# Mutating a nanobody against the phosphocarrier protein HPr

The target is the bacterial phosphocarrier protein HPr.

Target sequence: MQQVTLTLTNRVGLHARPAALFVQTAARFRSNITVRNVTRGTPPVNAKAILAVLTLGAEHGHVIEIAAEGPDEADAIATLKALVESRFGEDGG

Starting nanobody sequence: QLQLVESGGGLVQAGGSMRLSCAASRNVRLYWMGWHRQAPGKQRELVAKILATVITYADSVKGRFTISRDNTKNTVYLQMNSLKVEDTAVYYCAAELVFKPETYWGQGTQVTVSS

Backbone model:
């Protein structure tokens, strides 16, 4: 099991296109992947389910925690970390 | 189509250094950019890849090779130091889209390390 804690710095946080990219990226991995909103204190949800991710209410400036468990957990965490840090490929989010 | 153009390969003596460049034809912010190599009689293997601040190296090159990128030029670099004869291979630039299984390859550049 691996995990990472990240601050959302893109404008819309984990909503709209950023949320879709996050879920699509997570879905490429075999590992069980969860995400929670640390700032709001939510329970973890399935990172591969768009509706679950949208329930987090994860906005700009919020801290999220991503956890992965499985055969490709290291690659999953590295890729999702990089996606968030790149602001989902967009300036200003 | 994303186009990848490698440059910088050639002949070098063991212990020497070489820098490879890979220029992309458009923005690659959502791609793992990297280098793979294929030695004679061997399978193609990952050498290094980079996305944002995250970098991965093959164990065989850690401490000797450095991958970096220049976002203003859509270019990725591989600095190869302390080269060994076993580093001899065709080196390929690769771009892998992070959210679907889509990979683009350059044509490759030969690196030959002589003793």
């Amino acid at each position: 099991m691996q995990q990472v804690t990240l601050t959302l710095t893109n404008r819309v946080g984990l909503h709209a296109r950023p949320a879709a990219l996050f879920v699509q990226t997570a879905a490429r991995f075999r590992s069980n992947i969860t995400v929670r909103n640390v700032t709001r204190g939510t329970p973890p949800v399935n990172a591969k389910a768009i509706l679950a991710v949208l329930t987090l209410g994860a906005e700009h400036g919020h801290v999220i925690e991503i956890a992965a468990e499985g055969p490709d957990e290291a690659d999953a965490i590295a890729t999702l970390k990089a996606l968030v840090e790149s602001r989902f490929g967009e300036d200003g989010g | 189509q994303l186009q990848l153009v490698e440059s910088g390969g050639g002949l070098v003596q063991a212990g020497g250094s070489m820098r490879l460049s890979c220029a992309a034809s458009r923005n690659v912010r959502l791609y793992w950019m990297g280098w793979h190599r294929q030695a004679p009689g061997k399978q193609r293997e990952l050498v290094a890849k980079i996305l944002a601040t995250v970098i991965t190296y093959a164990d065989s090159v850690k401490g000797r090779f450095t991958i970096s990128r220049d976002n203003t030029k859509n270019t990725v670099y591989l600095q190869m130091n302390s080269l060994k004869v076993e580093d001899t291979a065709v080196y390929y630039c690769a771009a892998e889209l992070v959210f679907k299984p889509e990979t683009y390859w350059g044509q490759g550049t030969q690196v030959t390390v002589s003793s």

Every structure and every effect on binding described here is a computer prediction, not a measurement.

## 1. T to S at position 53

Changing T to S at position 53, in the nanobody's CDR2, is predicted to be advantageous. Both residues hydrogen bond to target E85, and binder A52 now also rests against target E85 and S86. Dropping the methyl group while keeping the hydroxyl may let the loop settle closer to the helix. This mutant becomes the parent, the design against which new mutations are judged.

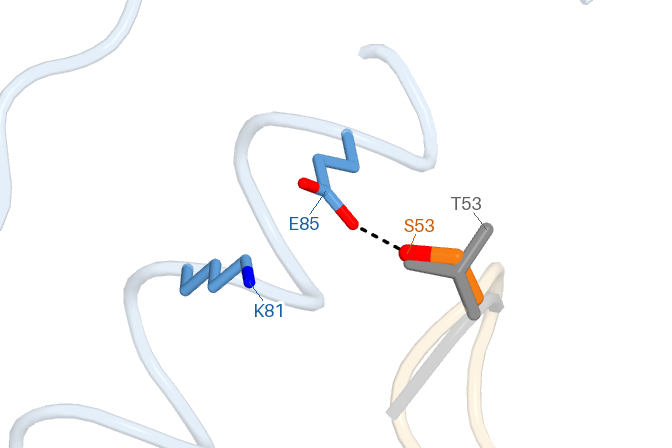
T to S at position 53, with the old side chain in gray, the new one in orange, and target K81 and E85 in blue. Throughout, dashed lines are the polar contacts of just the one model drawn; the text counts only contacts that most of the models share.

## 2. A to T at position 52

The mutant with A to T at position 52 ranks far lower, so the parent stays. Binder A52 lies against target A82, E85 and S86, whereas with threonine the nanobody cannot be placed reliably. The space probably cannot hold a larger, branched side chain.

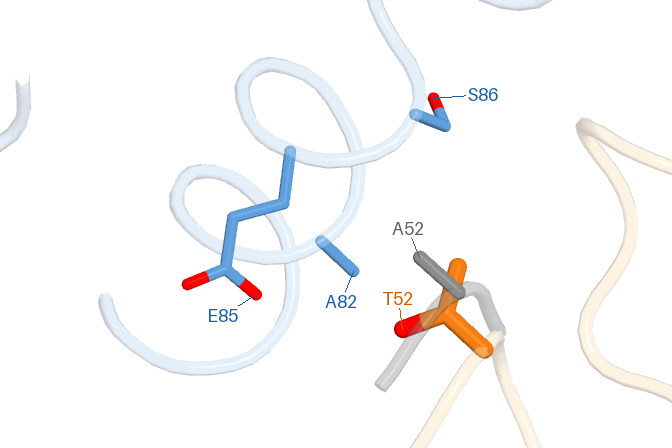
A to T at position 52, beside target A82, E85 and S86.

## 3. K to T at position 100

In CDR3, K to T at position 100 is predicted to destabilize the complex and is dropped. Binder K100 makes a backbone hydrogen bond with target R28, but threonine only grazes target Q24 and R28. Farther away, binder R29 loses its salt bridge to target D91, and binder A52 loses contact with target E85 and S86. Threonine branches near the backbone, which may reshape the loop and tilt the nanobody.

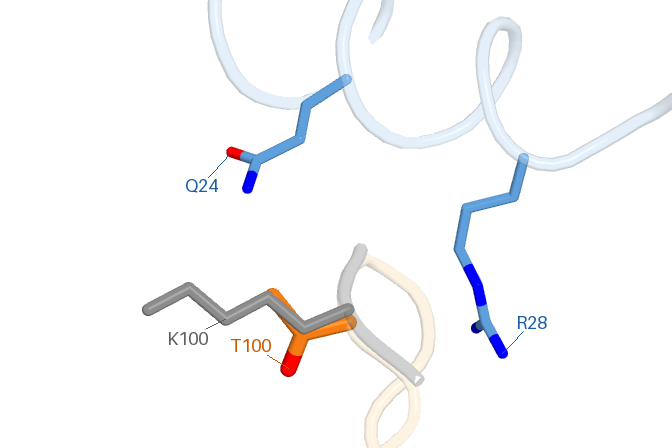
K to T at position 100, near target Q24 and R28.

## 4. V to I at position 54

V to I at position 54 is predicted to be severely damaging, and valine remains. In the parent it nestles against target A78, K81 and A82; the mutant has no dependable binding arrangement. Isoleucine adds just one carbon, which suggests that CDR2 has little room to spare against this helix.

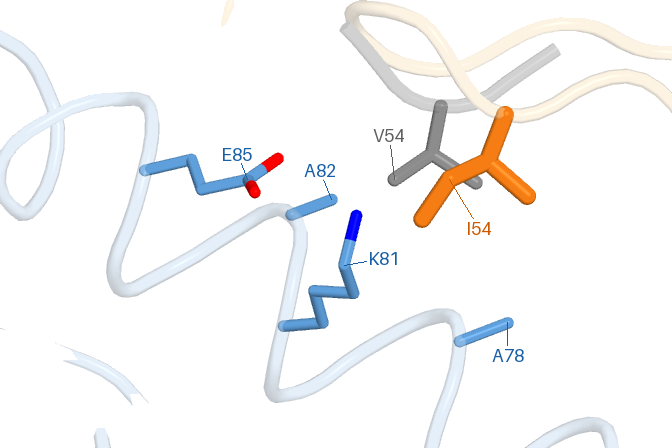
V to I at position 54, with target A78, K81, A82 and E85.

## 5. F to P at position 99

With F to P at position 99, the design ranks lower and is set aside. Phenylalanine contacts target L21 and Q24, while proline contacts target Q24 and T25 and makes a backbone hydrogen bond with R28. Binder V98 gains contact with target T25, but it and binder L97 lose their backbone hydrogen bonds to target R28. Proline's rigid ring probably bends CDR3 into a less suitable shape.

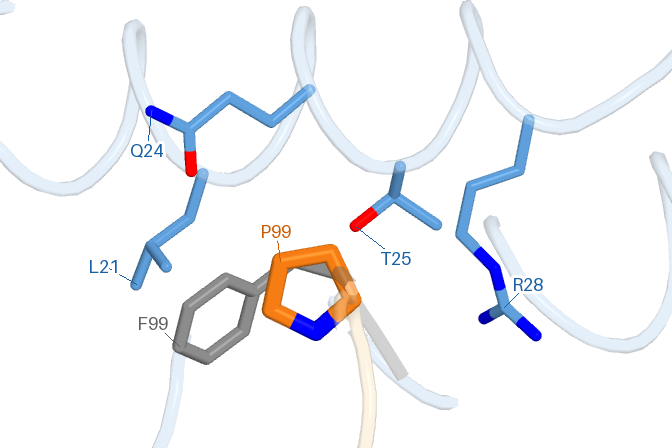
F to P at position 99, with target L21, Q24, T25 and R28.

## 6. F to D at position 99

F to D at position 99 is predicted to be damaging, so phenylalanine stays. Aspartate retains the contacts with target L21 and Q24 and adds T25, while binder L30 reaches target L21. These contacts do not explain the decline. One possibility is the cost of partly burying a negative charge beside a leucine.

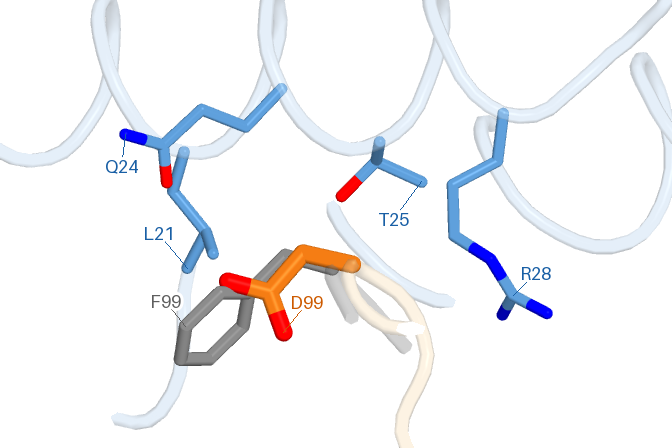
F to D at position 99, facing target L21, Q24, T25 and R28.

## 7. R to G at position 29

In CDR1, R to G at position 29 is predicted to stabilize the complex, making this mutant the parent. Arginine touches target G89 and forms a salt bridge with target D91, whereas glycine merely brushes target S86 and G89. Binder W32 also loses its hydrogen bond to target T79, but binder L30 gains contact with target L21. Glycine's flexibility may permit hydrophobic packing that outweighs the lost polar interactions.

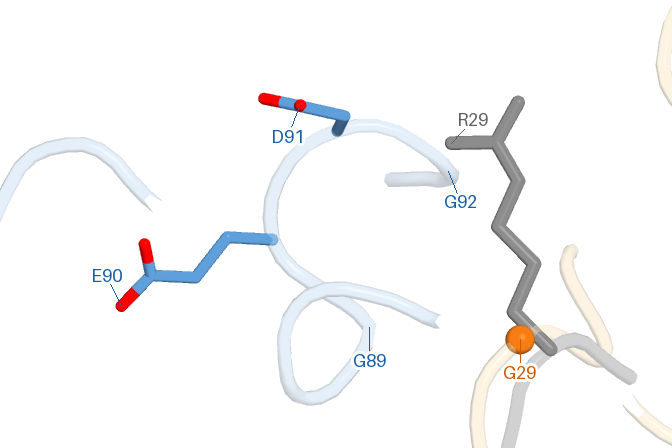
R to G at position 29, near target G89, E90, D91 and G92.

## 8. W to F at position 32

The mutant carrying W to F at position 32 ranks higher and takes over as parent. Either ring sits against target T79 and A82. Elsewhere, binder L51 gains contact with target S86, and binder L97 loses its backbone hydrogen bond to target R28. The smaller ring plausibly preserves a flat packing surface while letting CDR2 approach the helix.

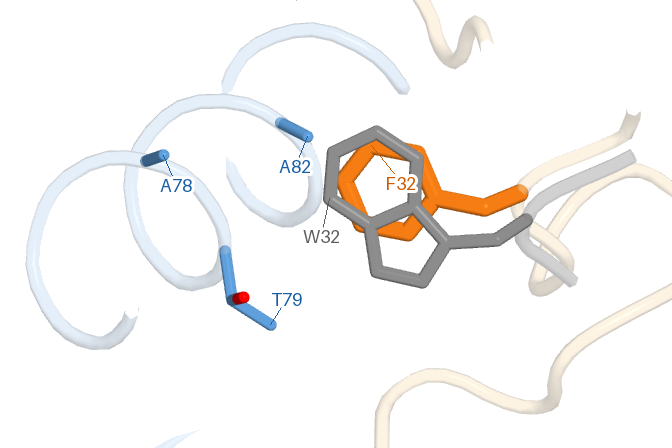
W to F at position 32, with target A78, T79 and A82.

## 9. F to D at position 32

F to D at position 32 is predicted to destabilize the complex greatly and is not kept. The parent's ring covers target T79 and A82, and without it no convincing complex emerges. A short, charged side chain is probably a poor partner for the methyl groups of this patch.

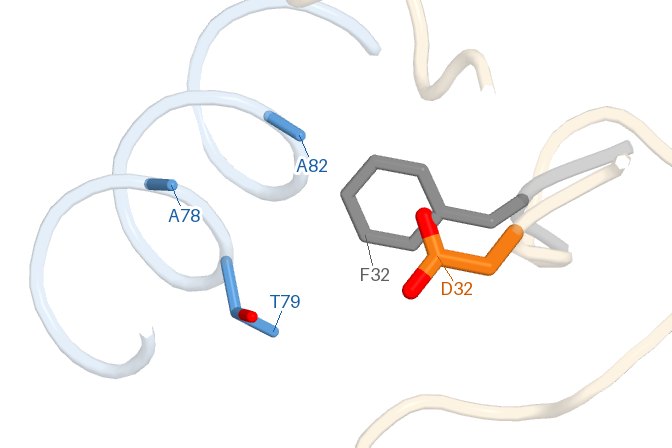
F to D at position 32, overlaid on the parent's pose beside target A78, T79 and A82.

## 10. L to H at position 30

Changing L to H at position 30 ranks the design far lower, and leucine is retained. Leucine contacts target L21, F88 and G89, but histidine keeps only G89. Losing the hydrophobic partners is the likely cause, since a polar ring is less suited to lying against leucine and phenylalanine.

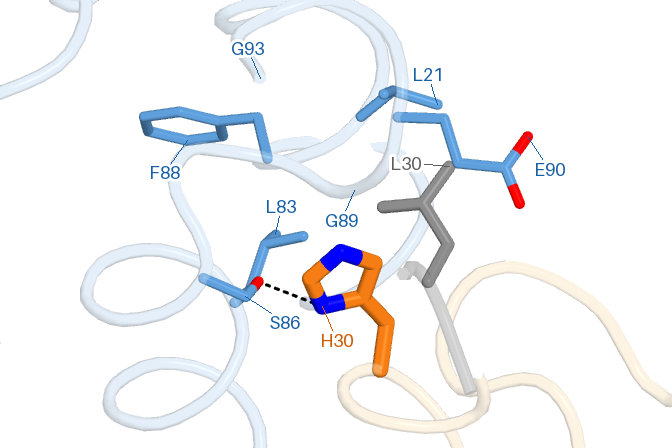
L to H at position 30, among target residues including L21, F88 and G89.

## 11. K to Y at position 100

K to Y at position 100 is predicted to be tolerated, with no clear gain, so the parent is unchanged. In this parent, lysine makes only glancing contact with target R28, and tyrosine does the same. The side chain seems to contribute little directly. The earlier penalty for threonine may reflect its effect on the backbone, or the different parent it was tried in.

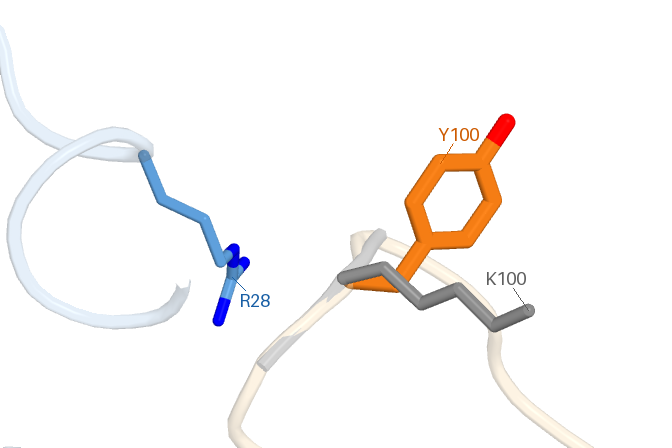
K to Y at position 100, next to target R28.

## 12. L to I at position 51

L to I at position 51 is predicted to be highly damaging and is discarded. Leucine leans on target A82 and S86, while the isoleucine mutant finds no trustworthy placement. The residues are isomers, so shape is the likely issue: branching closer to the backbone may crowd the interface or distort CDR2.

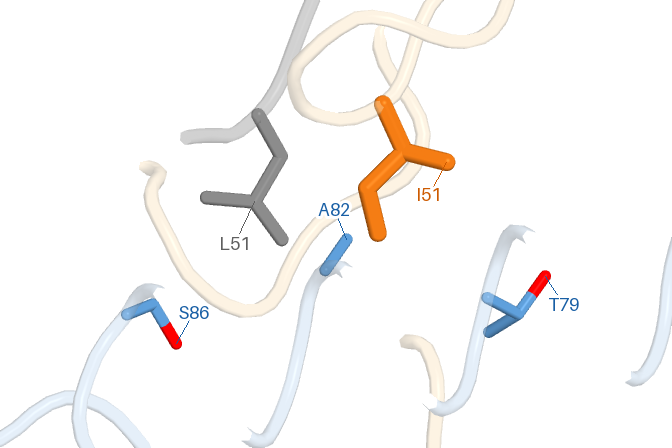
L to I at position 51, with target T79, A82 and S86.

## 13. F to M at position 32

With F to M at position 32, the mutant ranks far below the parent, which stands. Methionine holds no consistent contact with the target, where phenylalanine meets target T79 and A82. Binder L51 also loses target S86, and binder S53 loses its backbone hydrogen bond to target E85. Hydrophobicity alone appears insufficient, perhaps because a flexible chain cannot brace the interface as a ring does.

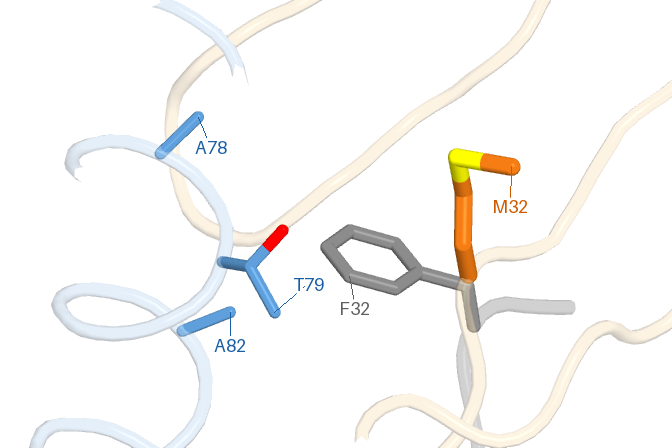
F to M at position 32, near target A78, T79 and A82.

## 14. S to Y at position 53

S to Y at position 53 is predicted to destabilize the complex sharply, so serine stays. Serine hydrogen bonds to target E85 through both backbone and side chain; with tyrosine, the nanobody's position becomes uncertain. Tyrosine carries its hydroxyl at the end of a bulky ring, probably too far out to serve the same role.

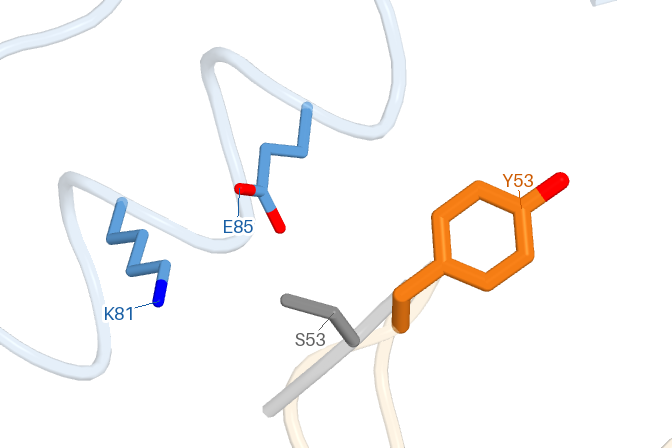
S to Y at position 53, beside target K81 and E85.

## 15. F to N at position 99

F to N at position 99 ranks about level with the parent and is not carried forward. Asparagine keeps the contacts with target L21, Q24 and T25 and adds a hydrogen bond to Q24. Binder L97 and K100 gain backbone hydrogen bonds to target R28, and binder V98 reaches target T79. These gains may offset the loss of the ring, without aspartate's charge or proline's rigidity.

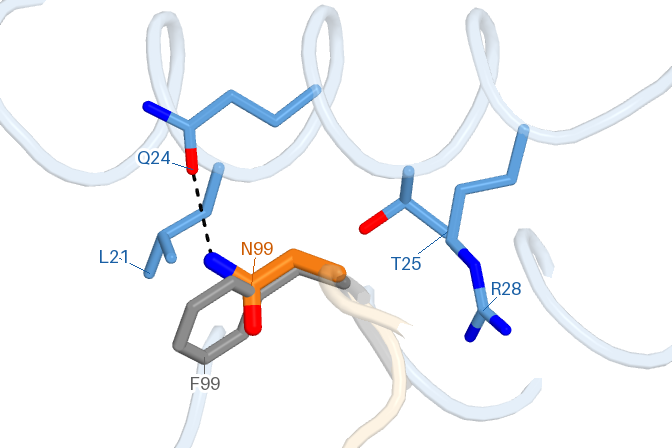
F to N at position 99, with target L21, Q24, T25 and R28.

## 16. F to I at position 32

F to I at position 32 is predicted to be very damaging, and phenylalanine is kept. The parent's packing against target T79 and A82 gives way to a complex that cannot be modelled with confidence. Together with the other substitutions here, this suggests that the patch calls for a flat aromatic face.

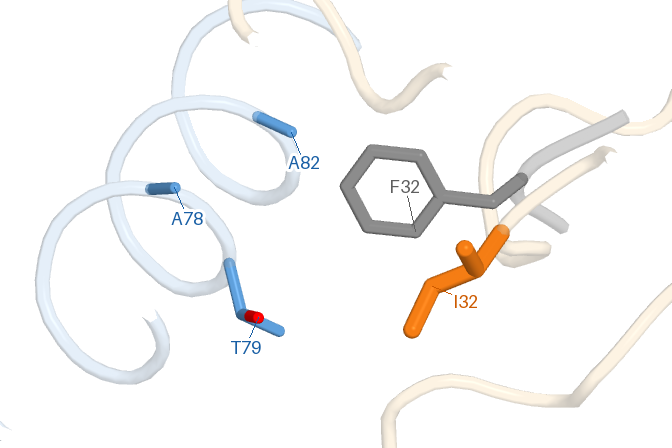
F to I at position 32, beside target A78, T79 and A82.

## What the predictions favor

The best design is mutant 8, which ranks far higher than the start and has a confidently predicted interface. It combines T to S at position 53, R to G at position 29 and W to F at position 32.

Final sequence: QLQLVESGGGLVQAGGSMRLSCAASRNVGLYFMGWHRQAPGKQRELVAKILASVITYADSVKGRFTISRDNTKNTVYLQMNSLKVEDTAVYYCAAELVFKPETYWGQGTQVTVSS

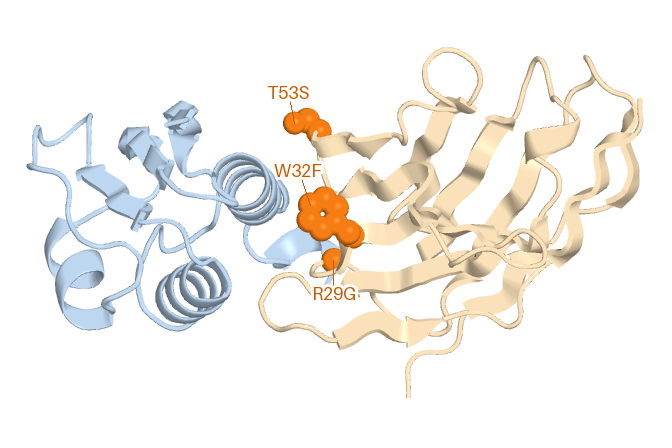
The whole final complex, with HPr in pale blue, the nanobody in pale orange and the side chains that differ from the start as orange spheres.

In CDR1, the predictions favor an aromatic ring at position 32 against target T79 and A82. Phenylalanine ranks above tryptophan, and far above aspartate, methionine or isoleucine. Leucine is strongly preferred to histidine at position 30, where it meets target L21 and F88. Glycine outranks arginine at position 29, even at the cost of a salt bridge.

In CDR2, they favor a close fit to the target helix spanning K81 to S86: leucine at 51, alanine at 52, valine at 54, and a small serine at 53 to hydrogen bond with target E85. Every tested addition of bulk or shift in branching here is predicted to be very damaging, however conservative it looks.

CDR3 appears more forgiving. The favored loop keeps a backbone hydrogen bond between binder V98 and target R28, and sets an uncharged phenylalanine or asparagine at position 99 against target L21, Q24 and T25. Position 100 accepts lysine or tyrosine. The predictions argue against proline or aspartate at 99 and against threonine at 100.